The target is a 2'-5' RNA ligase superfamily protein from Microcella. Its site combines a loop-rich stretch near the N-terminus with a strand near the C-terminus, and a helical 63-residue minibinder lies across both. All structures and binding outcomes here are computed, and none is measured.

Target sequence: MLRFAVVSFLEPVALDSEYAAGALPLHVTLLSSASTDADLGQVAEAVEQAVAAFPGFAARGGDDEEHDDGTEVTLLDEAGEIVDAHRALIGELRDLGVRVDDPGRVGRGFRPAVSITAEERIERGERVELRAVAILDCAPEGDGSRRRVIDQMPLL

Starting binder: MSKKEKNYRELFEFYMEKTEKTKSREEKKRWYRSLAMLATYMEDFPELLKEIEEYIKKVKKEL

## Mutant 1: S34T + Y41K

S34T + Y41K is predicted to weaken binding greatly, and the binder shifts pose. On its second helix, Thr34 hydrogen-bonds to the backbone of target Leu15, whereas serine bonded to target Gln152. Lys41 lies against target Met153 and Pro154, away from the tyrosine's place by Glu11, Pro12 and Arg131. Either mutation could be responsible.

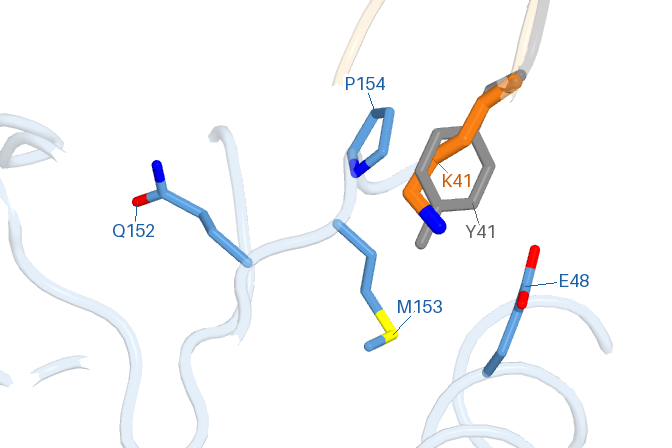
Y41K near target Gln152, Met153 and Pro154, with the old binder overlaid on the new pose, the old side chain gray, the new one orange and target residues blue. Throughout, dashed lines are the polar contacts of just the one model drawn; only those that persist from model to model count as bonds in the text.

## Mutant 2: T40V

T40V leaves computed binding about the same. Binder Thr40, late in the second helix, touches target Pro154 and makes a backbone hydrogen bond to Arg131. The similarly sized valine simply rests against Arg131, so the threonine's contacts appear replaceable.

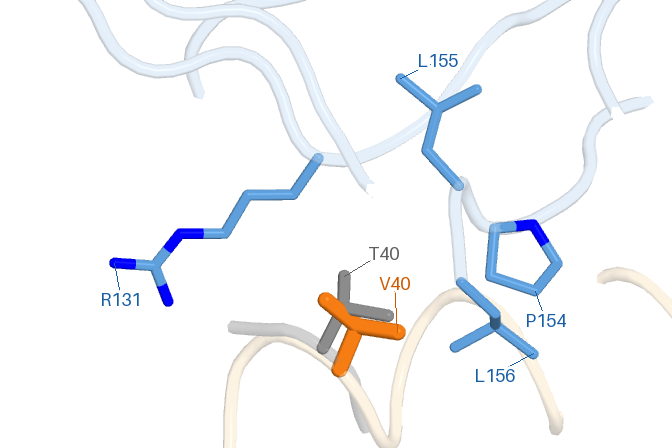
T40V beside target Arg131 and Pro154.

## Mutant 3: R30I + T40W

With R30I + T40W, computed binding drops sharply. Binder Arg30, on the second helix, forms a salt bridge with target Asp16 and a hydrogen bond to the Ile150 backbone; isoleucine can make neither and only grazes target Leu15. Binder Trp40 keeps the backbone bond to Arg131 and reaches target Leu156. The lost charge is a plausible cause, but so is the added bulk.

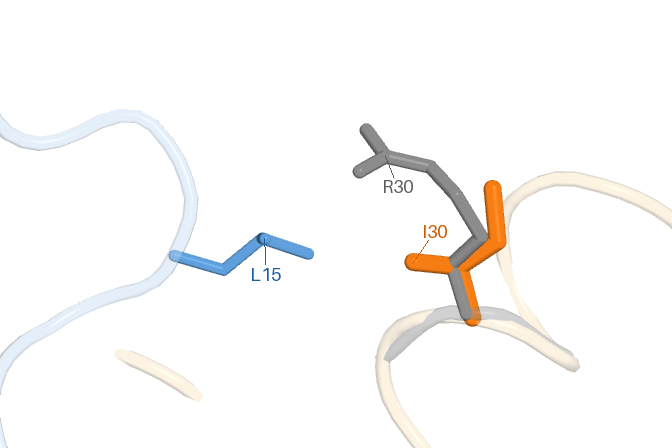
R30I beside target Leu15, with the old binder overlaid on the new pose.

## Mutant 4: Y15W

Y15W is predicted to weaken binding. Binder Tyr15, on the first helix, hydrogen-bonds to target Gln152 and the backbone of Val13 and Leu15. Tryptophan instead leans on target Val13 and Ala14, and binder Lys4, Leu11 and Tyr41 each lose a contact. The larger ring may fit this loop poorly.

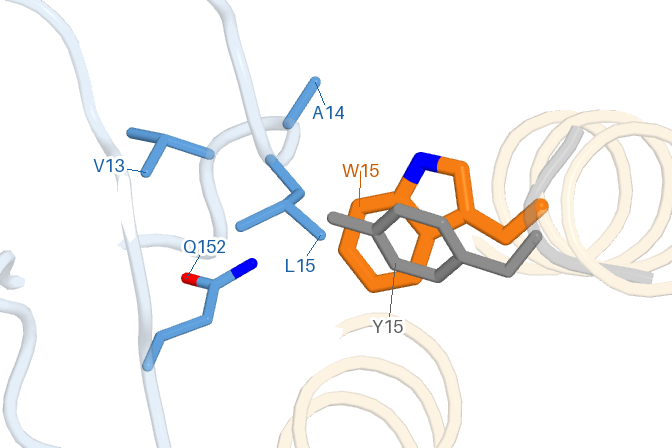
Y15W among target Val13, Ala14, Leu15 and Gln152.

## Mutant 5: Y8F + A36D

Computed binding falls steeply with Y8F + A36D. On the binder's first helix, Phe8 still meets target Pro12 but lacks the hydroxyl that bonded to Glu11. On the second, Asp36 replaces alanine against target Pro154, putting a charge beside a nonpolar ring. Both changes could contribute.

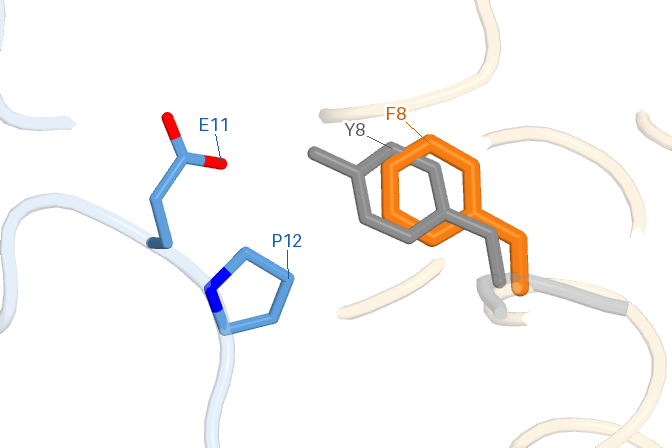
Y8F beside target Glu11 and Pro12.

## Mutant 6: F14M + R33V

F14M + R33V is predicted to weaken binding substantially. Binder Phe14 only brushes target Leu15, and methionine touches Ala14 instead. Binder Val33 scarcely reaches the target strand, where arginine paired with Asp151 and lay along Met153. Losing that salt bridge is the likelier cause, though it is not tested alone.

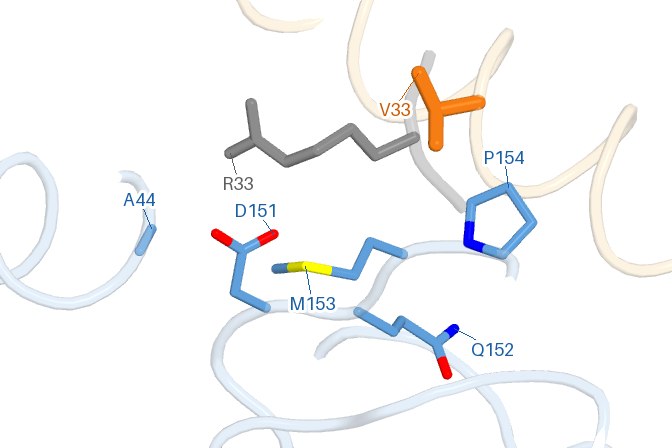
R33V facing target Asp151, Gln152, Met153 and Pro154.

## Mutant 7: R30K + Y41V

R30K + Y41V sends computed binding far down. No reliable pose emerges, so the new contacts are unknown. Lysine preserves the charge that binder Arg30 offers target Asp16, while valine removes the ring beside target Pro12 and so looks the more disruptive.

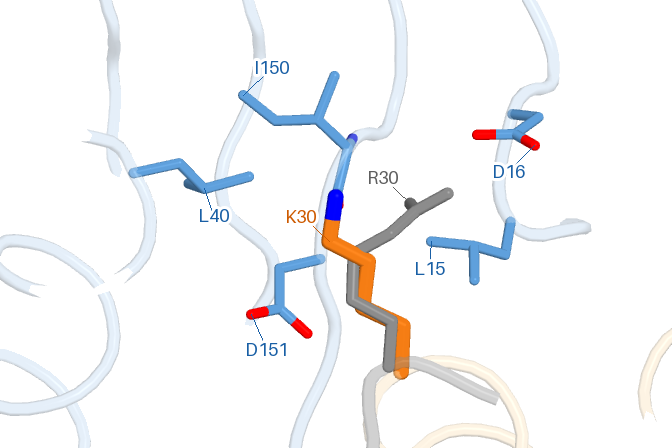
R30K with target Leu15, Asp16, Ile150 and Asp151.

## Mutant 8: L11I + Y41L

For L11I + Y41L, predicted binding is much weaker, and the binder's placement is again uncertain. Binder Leu11 originally covers target Pro12 and Ala14, and Tyr41 hydrogen-bonds to the backbone of target Phe9. Both replacements are hydrophobic, but that is evidently not enough at one or both positions.

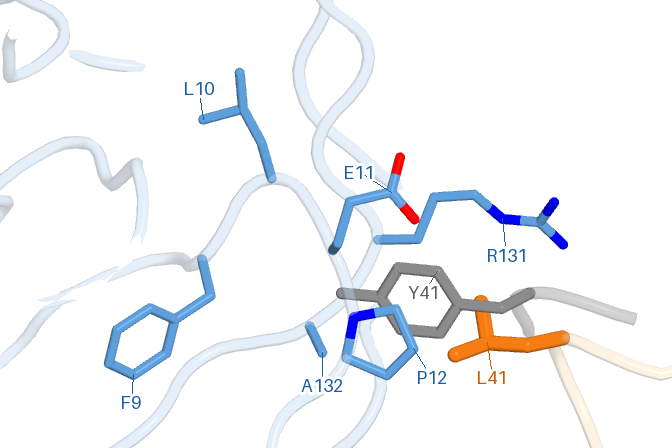
Y41L with target Phe9, Glu11, Pro12 and Arg131.

## Mutant 9: L11A

L11A lowers computed binding. Alanine is too short to keep the leucine's hold on target Pro12 and Ala14. Binder Lys4, Tyr8 and Tyr15 also lose polar contacts, suggesting that the leucine helps seat the whole first helix.

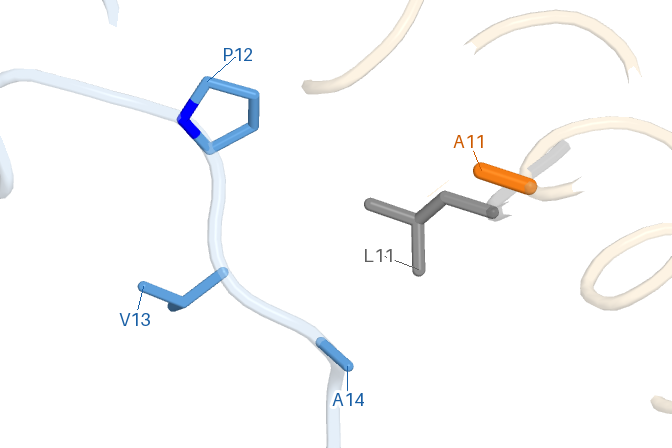
L11A beside target Pro12, Val13 and Ala14.

## Mutant 10: T40Q + Y41A

T40Q + Y41A is predicted to weaken binding severely and yields no dependable pose. The original binder residues together meet target Pro12, Arg131 and Pro154. Alanine strips away the tyrosine's ring, a likely cause, though glutamine may share the blame.

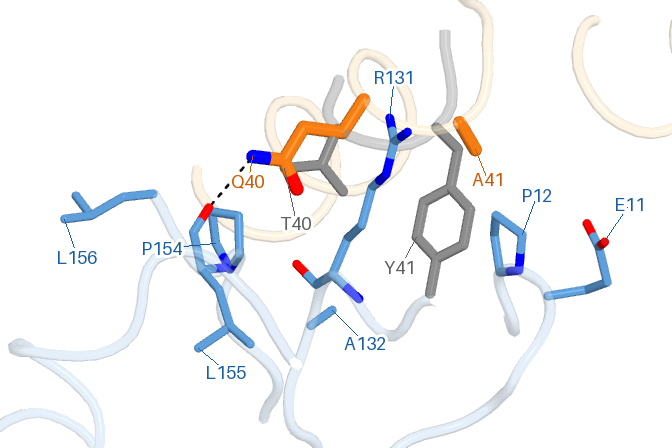
T40Q + Y41A with target Glu11, Pro12, Arg131 and Pro154.

## Mutant 11: Y41M

Y41M alone brings computed binding down sharply. Methionine still touches target Pro12 and Arg131, but loses the contact with Glu11 and the hydrogen bond to the Phe9 backbone. A flexible nonpolar chain seems a poor substitute for the broad, hydroxyl-bearing ring, consistent with every earlier replacement of binder Tyr41.

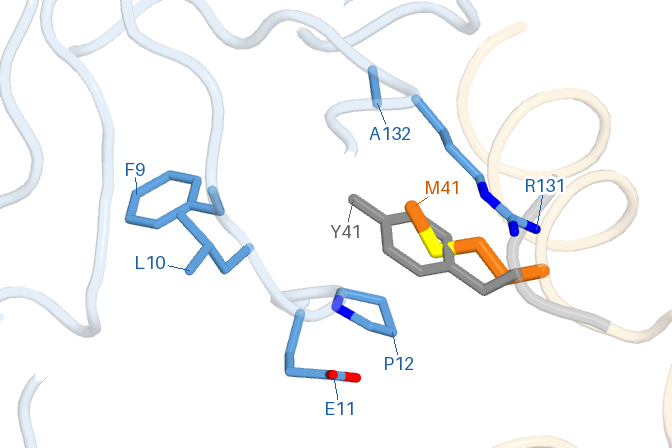
Y41M among target Phe9, Glu11, Pro12 and Arg131.

## Mutant 12: Y8F

On its own, Y8F is predicted to weaken binding. The ring stays on target Pro12, but the hydrogen bond to Glu11 disappears, as does binder Lys4's salt bridge to that glutamate. The hydroxyl therefore appears useful. The drop is smaller than in mutant 5, implying that A36D adds a penalty there.

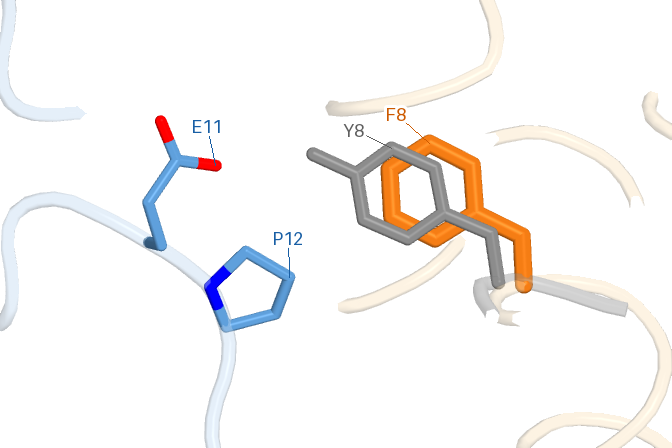
Y8F next to target Glu11 and Pro12.

## Mutant 13: K18Q + M37I

K18Q + M37I is predicted to strengthen binding and becomes the best design so far. Binder residue 18 has no lasting contact with the target as lysine or glutamine. Binder Ile37 gives up methionine's reach to target Pro12 but retains Ala132, Gln152, Met153 and Pro154, while binder Arg33 gains a hydrogen bond to the Gln152 backbone. A compact side chain may suit this patch, although the two mutations are not separated. Both carry forward.

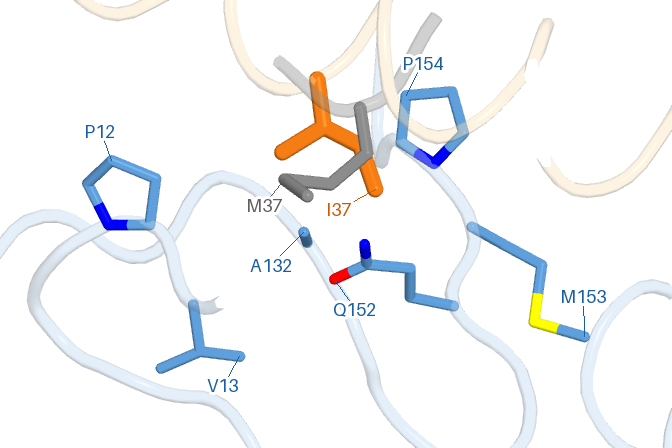
M37I among target Pro12, Ala132, Gln152, Met153 and Pro154.

## Mutant 14: Y8W + Y15F

Adding Y8W + Y15F takes computed binding below the best design so far. Binder Trp8 rests on target Glu11 and Pro12 without the tyrosine's hydrogen bond. Binder Phe15 keeps touching target Ala14 but loses the bonds to Val13, Leu15 and Gln152. Either loss could matter.

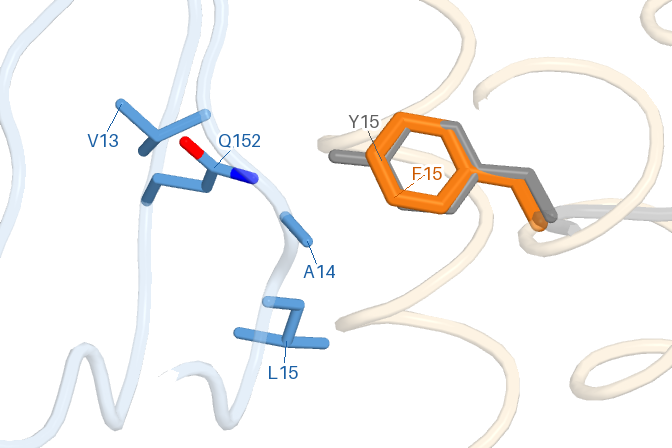
Y15F among target Val13, Ala14, Leu15 and Gln152.

## Mutant 15: Y15F

Y15F by itself leaves predicted binding essentially unchanged. The hydroxyl's bonds vanish, while the ring stays on target Ala14, now joined by binder Phe14. Those bonds seem dispensable, perhaps because they only replace bonds to water. This points to Y8W as the main liability in mutant 14.

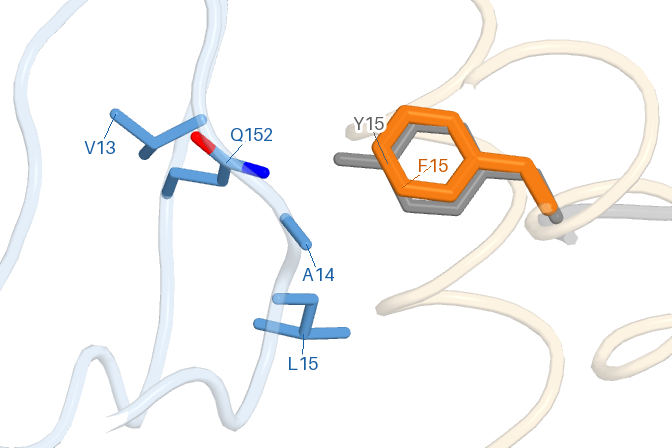
Y15F beside target Val13, Ala14, Leu15 and Gln152.

## Mutant 16: A39V

Computed binding holds level with A39V. Neither alanine nor valine at this position on the binder's second helix engages the target consistently, and small contact shifts elsewhere have no clear net effect.

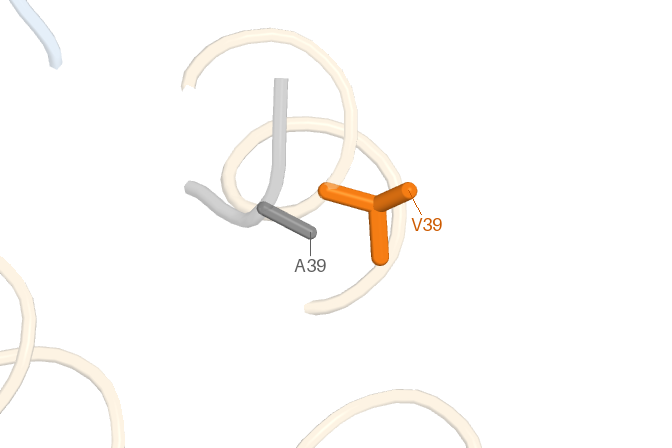
A39V, with no target residue close enough to be drawn.

## Mutant 17: I37V

With I37V, computed binding goes up, making this the best design so far. Valine meets the same target residues as isoleucine: Ala132, Gln152, Met153 and Pro154. Binder Ser34 now nestles against target Leu15 and Gln152, and binder Ala36 returns to Pro154, although Arg33 loses its bond to the Gln152 backbone. The smaller side chain may let the helix settle closer to the strand.

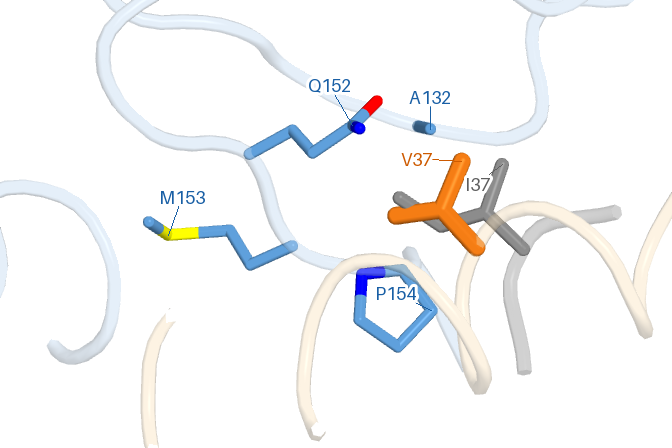
I37V against target Ala132, Gln152, Met153 and Pro154.

## Mutant 18: Y15F

In the Val37 design, Y15F makes no appreciable difference to predicted binding. Phenylalanine trades the hydrogen bonds to target Val13, Leu15 and Gln152 for contact with Ala14, again suggesting that the hydroxyl is optional. The tyrosine stays.

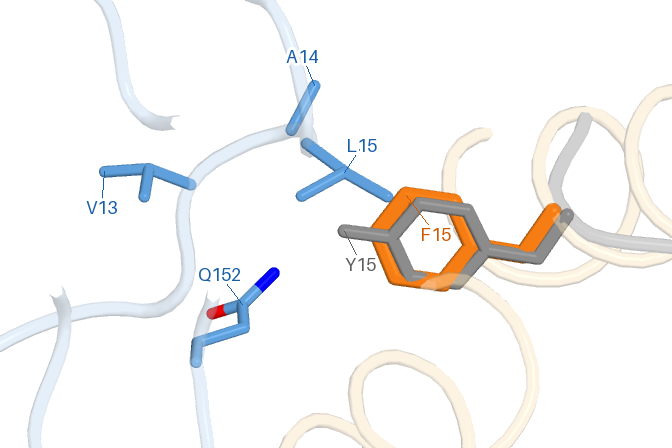
Y15F with target Val13, Ala14, Leu15 and Gln152.

## What the predictions favor

The best design overall is mutant 17, which differs from the start by K18Q + M37V. It has a confidently modelled interface and is predicted to bind far more strongly than the starting binder.

Final binder: MSKKEKNYRELFEFYMEQTEKTKSREEKKRWYRSLAVLATYMEDFPELLKEIEEYIKKVKKEL

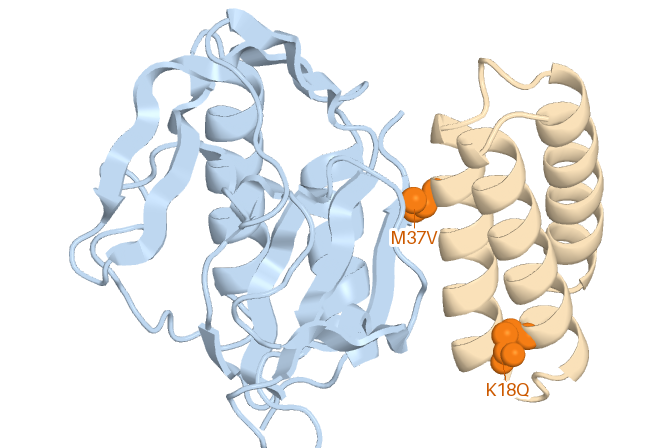
The final complex, with the target pale blue, the binder pale orange and the changed side chains as orange spheres.

Along the target's Phe9–Leu15 stretch, the predictions favor tyrosine at binder position 41, against Pro12 and Arg131, and at position 8, within hydrogen-bonding reach of Glu11. Binder position 11 does better with leucine than alanine, and position 15 accepts tyrosine or phenylalanine.

Against target Ala132 and Gln152–Pro154, they favor a small branched hydrophobic residue at binder position 37, with valine ahead of isoleucine. Binder Arg30 and Arg33 complement target Asp16 and Asp151 and look worth keeping, though both are changed only in double mutants. Binder positions 39 and 40 tolerate valine.

The changes to avoid are replacing binder Tyr41 or Tyr8, trimming Leu11 to alanine, enlarging position 15 to tryptophan and, probably, placing aspartate at position 36 beside target Pro154.